User: The target is a bacterial HTH hxlR-type domain-containing protein: MATPKPGMPVRGSRSGRPIMALLDLLGRRWVMRIIWELRAEALTFRALRARCEDMSPTVLNQRLHDLRDAGIIDSAEEGGYALSVLGAGLLESMGPLLHWSEKWQRALSKEKI

The starting binder is a nanobody: EVQLLESGGGEVQPGGSLRLSCAASGFTIRRSAVSWYRQAPGKQREWVSTIYYKGETKYAESVKGRFTISRDNAKNTLYLQMSSLRAEDTAVYYCARYNPESFSGNLDPLFVWGQGTLVTVKP

This is the structural model for those sequences.
């Protein structure tokens, strides 16, 4: 499958509106988790698999290809993968959403009490 | 265990300079994105600067041109060279790195923090 990118047809936008391209990319299985696991440091393929619940090597390869093609990760000079500056900016932009997700969890827990 | 230890804070006159250090252990600065934050009395902690894996740097607008983030990979140490200091730069300065074991969106558990070093710019 082609990597979702702005200006290309993506789920929810035939014209490839940037936000819809981003949501299409981030909605692919493991993509957001991989970005999250790379937040602290460059990781080898093996280390990244282990952090991502031993995901299939074939799936991880495809996700890394998509993320590299989208400019969100780079290959590390000593081997492995790291967030690019663009990818680090994306992660930083997700902070308010991460905070909201914890509020959401607490709200649902109170309803079950 | 990931640990960060800031040093180099003190009192300085307006227009003066200080160099802050952050000794890291439990991880390799060369392979990481690492940051400086600061917290003035009565205010929330605010981002100051980040150095990324490939050595790219970013700065808060309020410190651009006056502060320089750098690292010494052999010593596993992060630096903040501060110059042209102003009264509004008075704060406790923290180094920070994402906590790989936390999924929280709250700032404190999201990062591993040092204990901080106080910088006071005299009025």
């Amino acid at each position: 499958m082609a990597t979702p990118k702005p200006g290309m047809p993506v789920r929810g936008s035939r014209s490839g509106r940037p936000i819809m391209a981003l949501l299409d990319l981030l909605g692919r299985r493991w993509v957001m988790r991989i970005i999250w696991e790379l937040r602290a440091e460059a990781l080898t393929f093996r280390a990244l698999r282990a952090r991502c619940e031993d995901m299939s090597p074939t799936v991880l390869n495809q996700r890394l290809h998509d993320l590299r093609d989208a400019g969100i990760i780079d290959s590390a000079e000593e081997g492995g993968y790291a967030l690019s500056v663009l990818g680090a900016g994306l992660l930083e932009s997700m902070g308010p959403l991460l905070h909201w997700s914890e509020k959401w969890q607490r709200a649902l827990s109170k309803e079950k009490i | 265990e990931v640990q960060l230890l800031e040093s180099g804070g003190g009192e300085v006159q307006p227009g003066g300079s200080l160099r802050l250090s952050c000794a890291a252990s439990g991880f390799t600065i060369r392979r990481s994105a690492v940051s400086w934050y600061r917290q003035a009395p009565g205010k929330q902690r605010e981002w100051v600067s980040t150095i990324y894996y490939k050595g790219e740097t970013k700065y808060a607008e309020s410190v651009k041109g006056r502060f320089t983030i750098s690292r010494d990979n052999a010593k596993n140490t992060l630096y903040l060279q501060m110059s042209s200091l102003r009264a509004e730069d008075t704060a406790v300065y923290y180094c920070a790195r994402y906590n790989p074991e936390s999924f929280s969106g709250n700032l404190d558990p999201l990062f591993v923090w040092g204990q901080g070093t106080l910088v006071t710019v005299k009025p």

How does it sit?

Reply: With each chain numbered sequentially, CDR1's R30 and R31 pair with target E78. In CDR2, Y53 rests on target A76 and A82, and K54 pairs with target D74. CDR3 covers target W36 and R39, with Y98 against target R39, A40 and L91. All structures and binding outcomes here are computed, not measured.

User: If this reference acquires Y53M/Y98Q/S104V, which way does binding move?

Reply: Sharply downward, the prediction says. No reliable pose emerges, so losing the two tyrosines' packing is only a plausible cause.

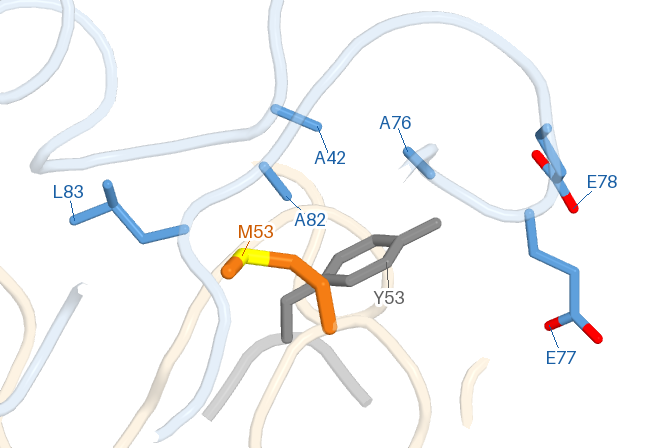
Y53M near target A76 and A82, with the old side chain gray, the new one orange and target residues blue. Throughout, dashed lines are the polar contacts of just the one model drawn; the discussion ignores those that don't recur across predictions.

User: Would R31K/G105I hurt how the binder sticks?

Reply: No real effect is predicted. K31 keeps the backbone bond to target A42 but loses arginine's other contacts, while I105 packs against target L98 and E102, perhaps compensating. The reference stays.

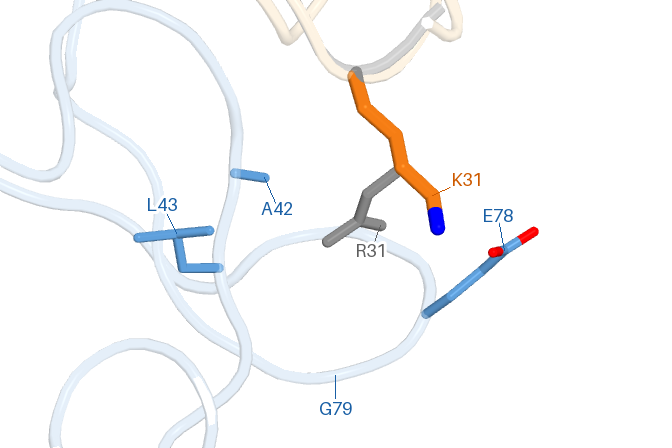
R31K near target A42, E78 and G79.

User: Does S32A/Y53H weaken the interaction?

Reply: No, the modelled interaction tightens, making this the reference. A32 trades a hydrogen bond to target A40 for packing against E41. H53 still rests on target A76 and A82, but bonds to D74 instead of E77 and E78. The smaller polar ring may suit that spot, though neither substitution is tested alone.

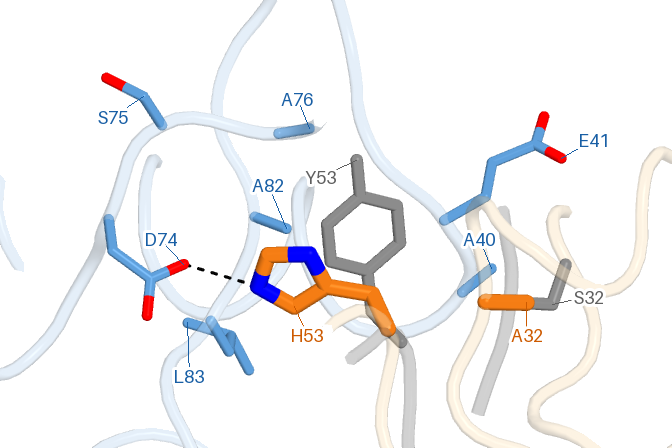
Y53H and S32A near target E41, D74 and A82.

User: Would R97N/Y98K make binding worse or better?

Reply: Worse, by prediction. N97 loses the salt bridge to target E41, K98 leaves tyrosine's patch on target R39, A40 and L91, and the pose shifts.

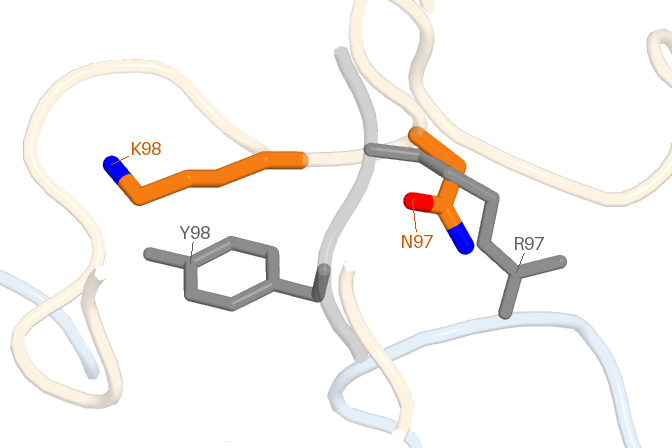
Y98K and R97N, with the old binder laid onto the new pose.

User: Does Y98L/E101D bind more tightly or more loosely than the reference?

Reply: More loosely, in the model. L98 touches target R39 but not A40 or L91, suggesting leucine cannot span the ring's patch. D101 also loses a backbone bond to target R39.

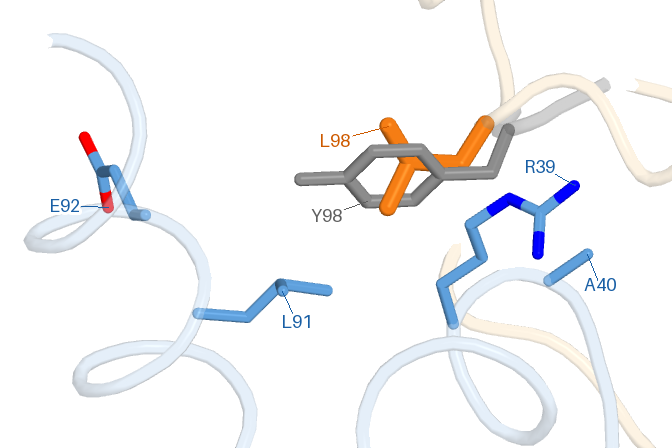
Y98L near target R39, A40 and L91.

User: Would Y52F/Y98E/P100Q hurt the binder's grip?

Reply: Yes, predicted binding weakens greatly, with no dependable pose to inspect. Replacing Y98's broad ring is again a suspect, but the other substitutions may contribute.

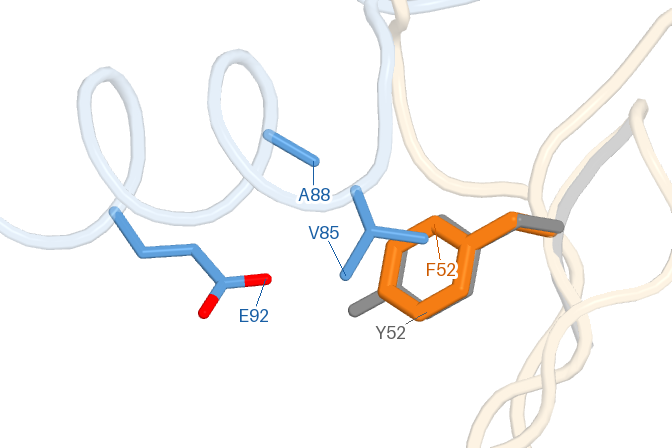
Y52F laid onto the earlier pose, near target V85, A88 and E92.

User: If the reference acquires E101K/F103T, where does binding go?

Reply: Probably nowhere; the prediction stays flat, and the reference stands. Position 101 loses its backbone bond to target R39, and 103 its packing on target R33 and W36. New backbone bonds from binder P100 and S102 to R39 may offset this.

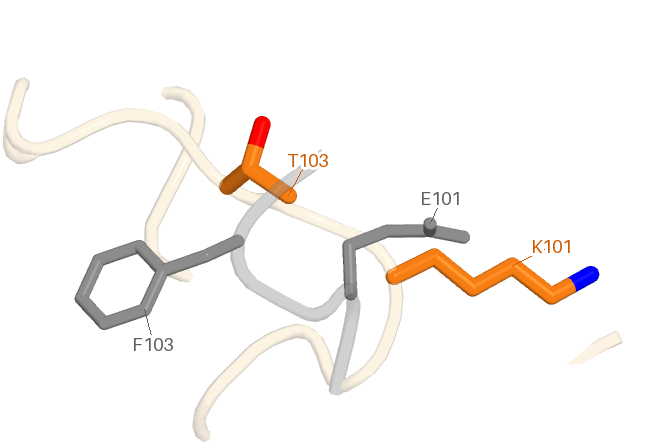
F103T and E101K, with the old binder laid onto the new pose.

User: Would P100A/S102D hurt how it sticks?

Reply: No, it is predicted to help, and this design becomes the reference. Where serine only grazes target R39, D102 forms a salt bridge with it and a hydrogen bond to target W36, despite the like charge of nearby E37. A100 bonds through its backbone to target R39 as well as R51, possibly because removing proline frees the loop.

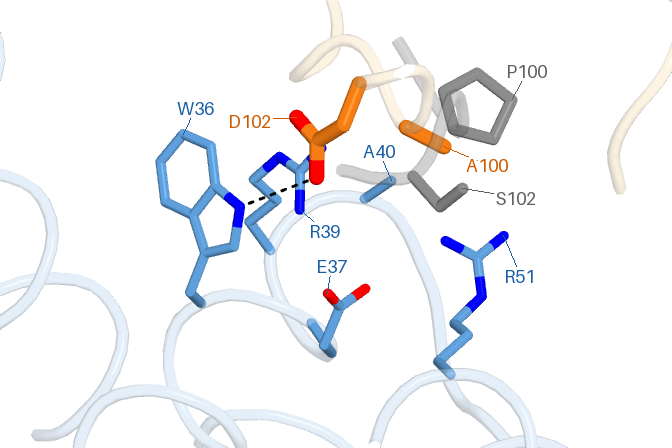
P100A and S102D near target W36, E37, R39 and R51.

User: Does R30S/R31Y weaken the interaction?

Reply: Yes, the computed interaction weakens greatly. S30 loses the salt bridge to target E78. Y31 packs on E78 and keeps the backbone pairing with target A42, but drops arginine's additional bonds to A42 and G79. This acidic target loop seems to prefer positive partners.

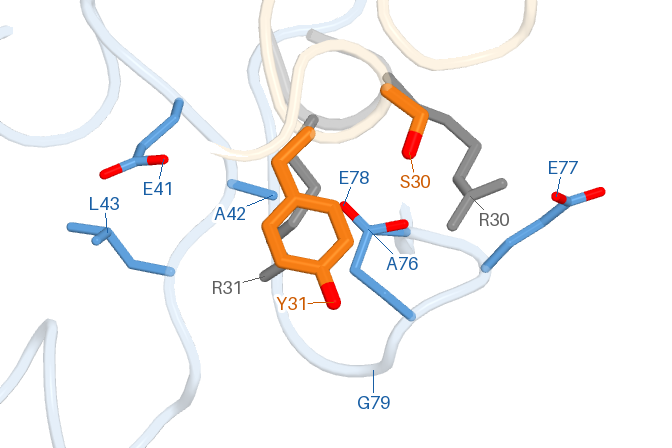
R31Y and R30S near target A42, E77, E78 and G79.

User: Would H53Y/D102S make binding worse or better?

Reply: Worse, as modelled. Both restore starting residues: Y53 bonds to target E77's backbone instead of D74, and S102 gives up the bonds to target W36 and R39. This fits the earlier gains without separating the two positions.

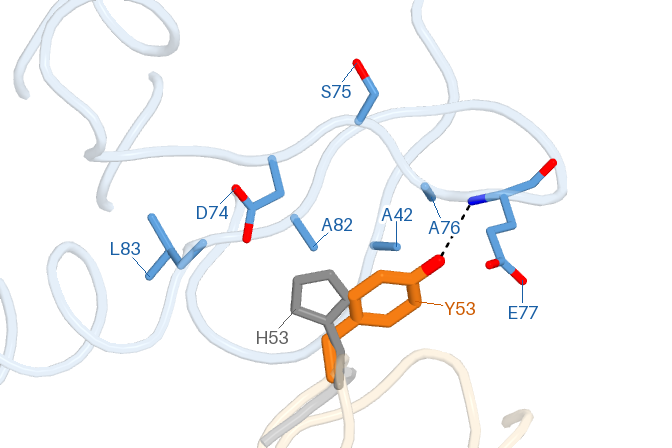
H53Y near target D74, A76, E77 and A82.

User: Does D102Y/F103T/P109Y bind more tightly or more loosely?

Reply: More tightly, by prediction, so it becomes the reference. Y102 trades aspartate's salt bridge for packing against target W36 and a backbone bond to R39. Positions 103 and 109 make no lasting contact before or after, but binder L107 now meets target L98 and H99, and binder G105 bonds to target E102. Aromatic packing and a resettled loop may both help.

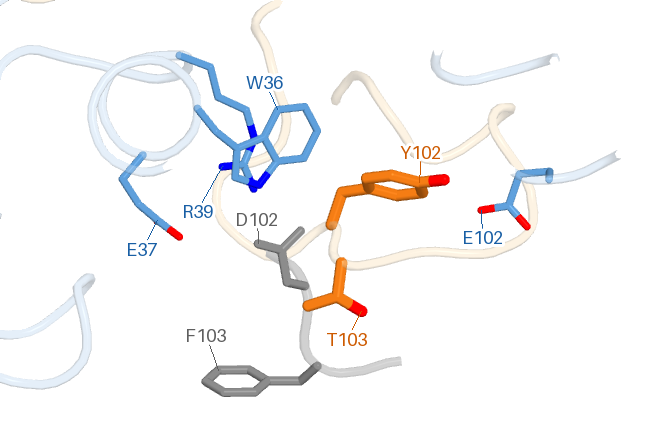
D102Y and F103T near target W36 and R39.

User: Would K54Y/Y102V hurt the grip?

Reply: Yes, a large loss is predicted. Y54 reaches target S84 and V85 but gives up the salt bridge to D74. V102 keeps the backbone bond to target R39 but loses the packing on W36. The new contacts apparently cannot repay those losses.

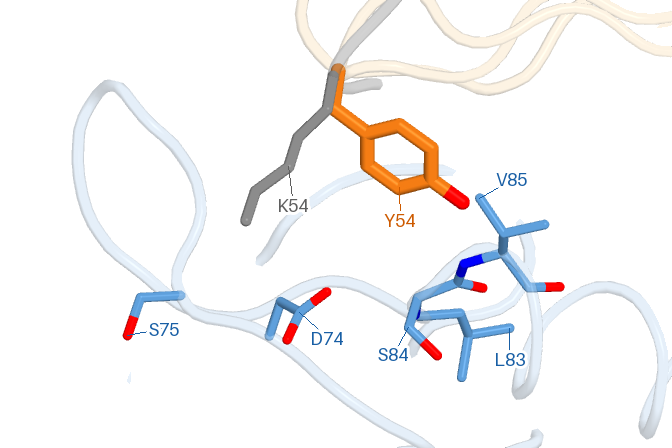
K54Y near target D74, S84 and V85.

User: With H53R/Y102S, which direction does binding move?

Reply: Steeply downward, in the prediction. R53 gains a salt bridge to target D74 but leaves A76, and S102 lacks the ring that covers target W36. Binder R31 also loses its backbone pairing with target A42. An added charge pair does not guarantee a better interface.

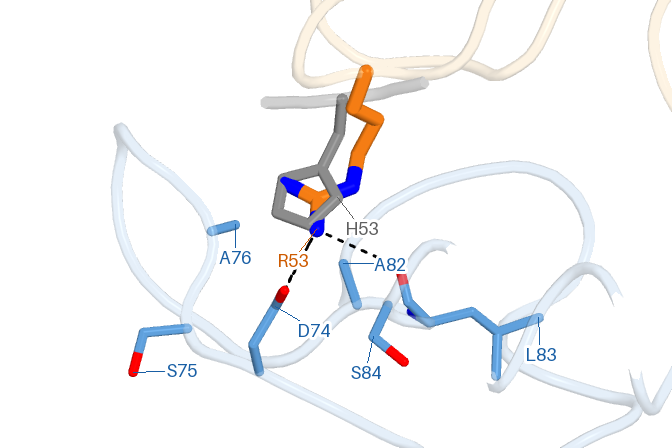
H53R near target D74, A76, A82 and L83.

User: Would R31Y/Y52D/N99S hurt how it sticks?

Reply: Yes, it is predicted to hurt badly. Y31 again loses arginine's extra bonds to the target backbone, and D52 leaves target A88 and sits near D74, where like charges probably repel. S99 preserves the backbone bond to target R39.

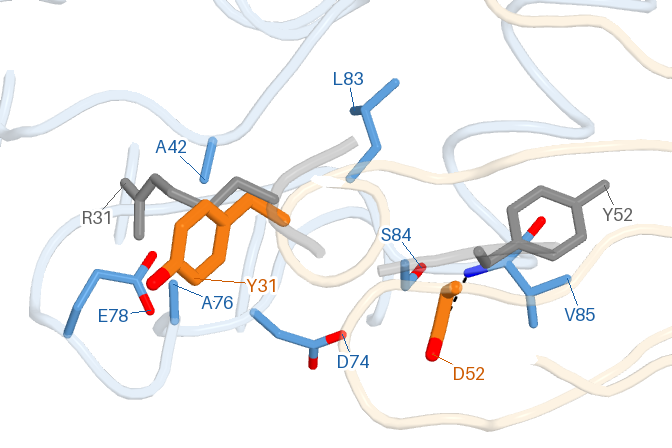
R31Y and Y52D near target A42, D74, E78 and V85.

User: Does K54H/Y102E weaken the interaction?

Reply: Yes, severely in the model. H54 holds target D74 with a hydrogen bond in place of a salt bridge, and the binder's new glutamate loses tyrosine's packing on target W36. Both losses echo K54Y/Y102V, and again their shares cannot be separated.

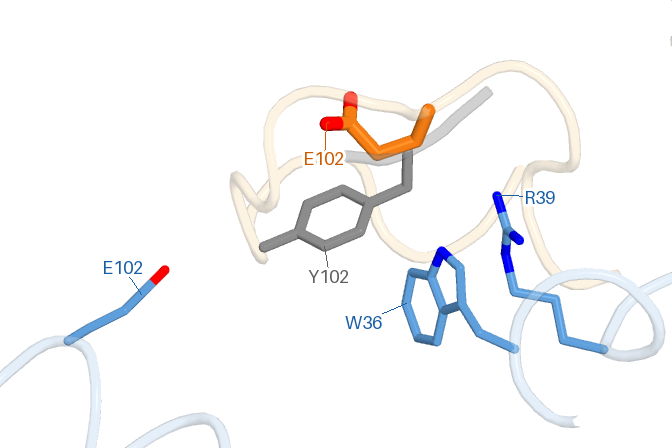
Binder Y102E near target W36, R39 and E102.

User: Would Y52P/H53Y/R97K make binding worse or better?

Reply: Much worse, as computed. P52 loses the packing on target V85 and A88, Y53 loses the bond to target D74, and K97 only brushes target A40. Proline may also distort CDR2, since binder K54 and E56 lose packing too.

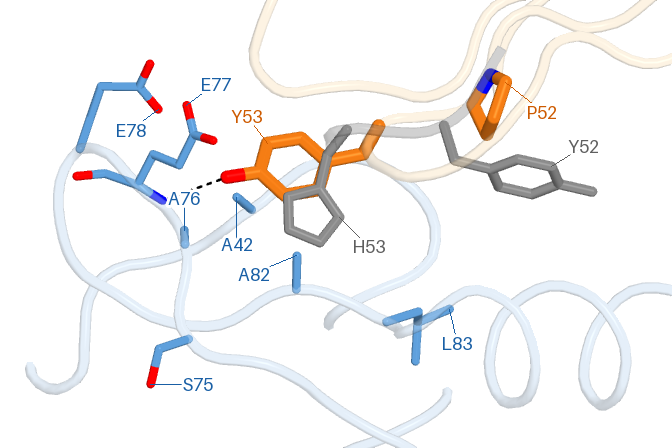
H53Y and Y52P near target A76, E77 and A82.

User: Which design is best overall?

Reply: The one carrying S32A/Y53H/P100A/S102Y/F103T/P109Y, which has a confidently modelled interface and is predicted to bind far better than the start: EVQLLESGGGEVQPGGSLRLSCAASGFTIRRAAVSWYRQAPGKQREWVSTIYHKGETKYAESVKGRFTISRDNAKNTLYLQMSSLRAEDTAVYYCARYNAEYTSGNLDYLFVWGQGTLVTVKP

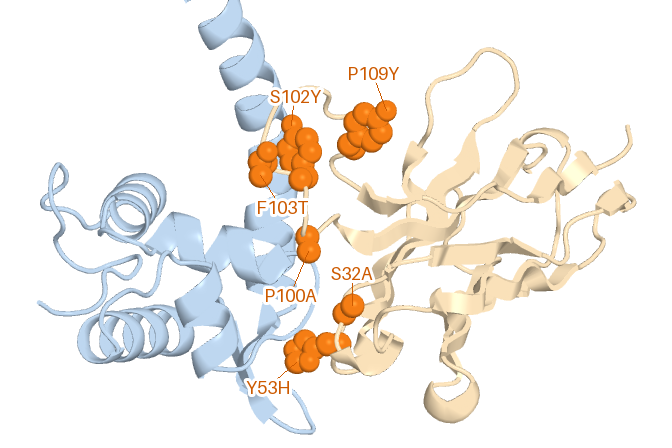
The final complex, with the target pale blue, the binder pale orange and side chains that differ from the start as orange spheres.

User: What does this target want from a binder?

Reply: Substitutions come in groups here, so single-position preferences are inferences. The predictions favor positive side chains at binder 30 and 31 beside target E77 and E78, and histidine at 53 with lysine at 54 against target D74. They favor tyrosines at binder 52, 98 and 102, covering target V85 and A88, the R39, A40 and L91 patch, and W36, respectively. Alanines at binder 32 and 100 accompany gains, and CDR3's backbone bonds to target R39 and R51, while binder 101 and 103 appear tolerant.

The predictions disfavor stripping those tyrosine rings, removing both CDR1 charges, giving up K54's salt bridge, enlarging H53, or placing an acid beside target D74.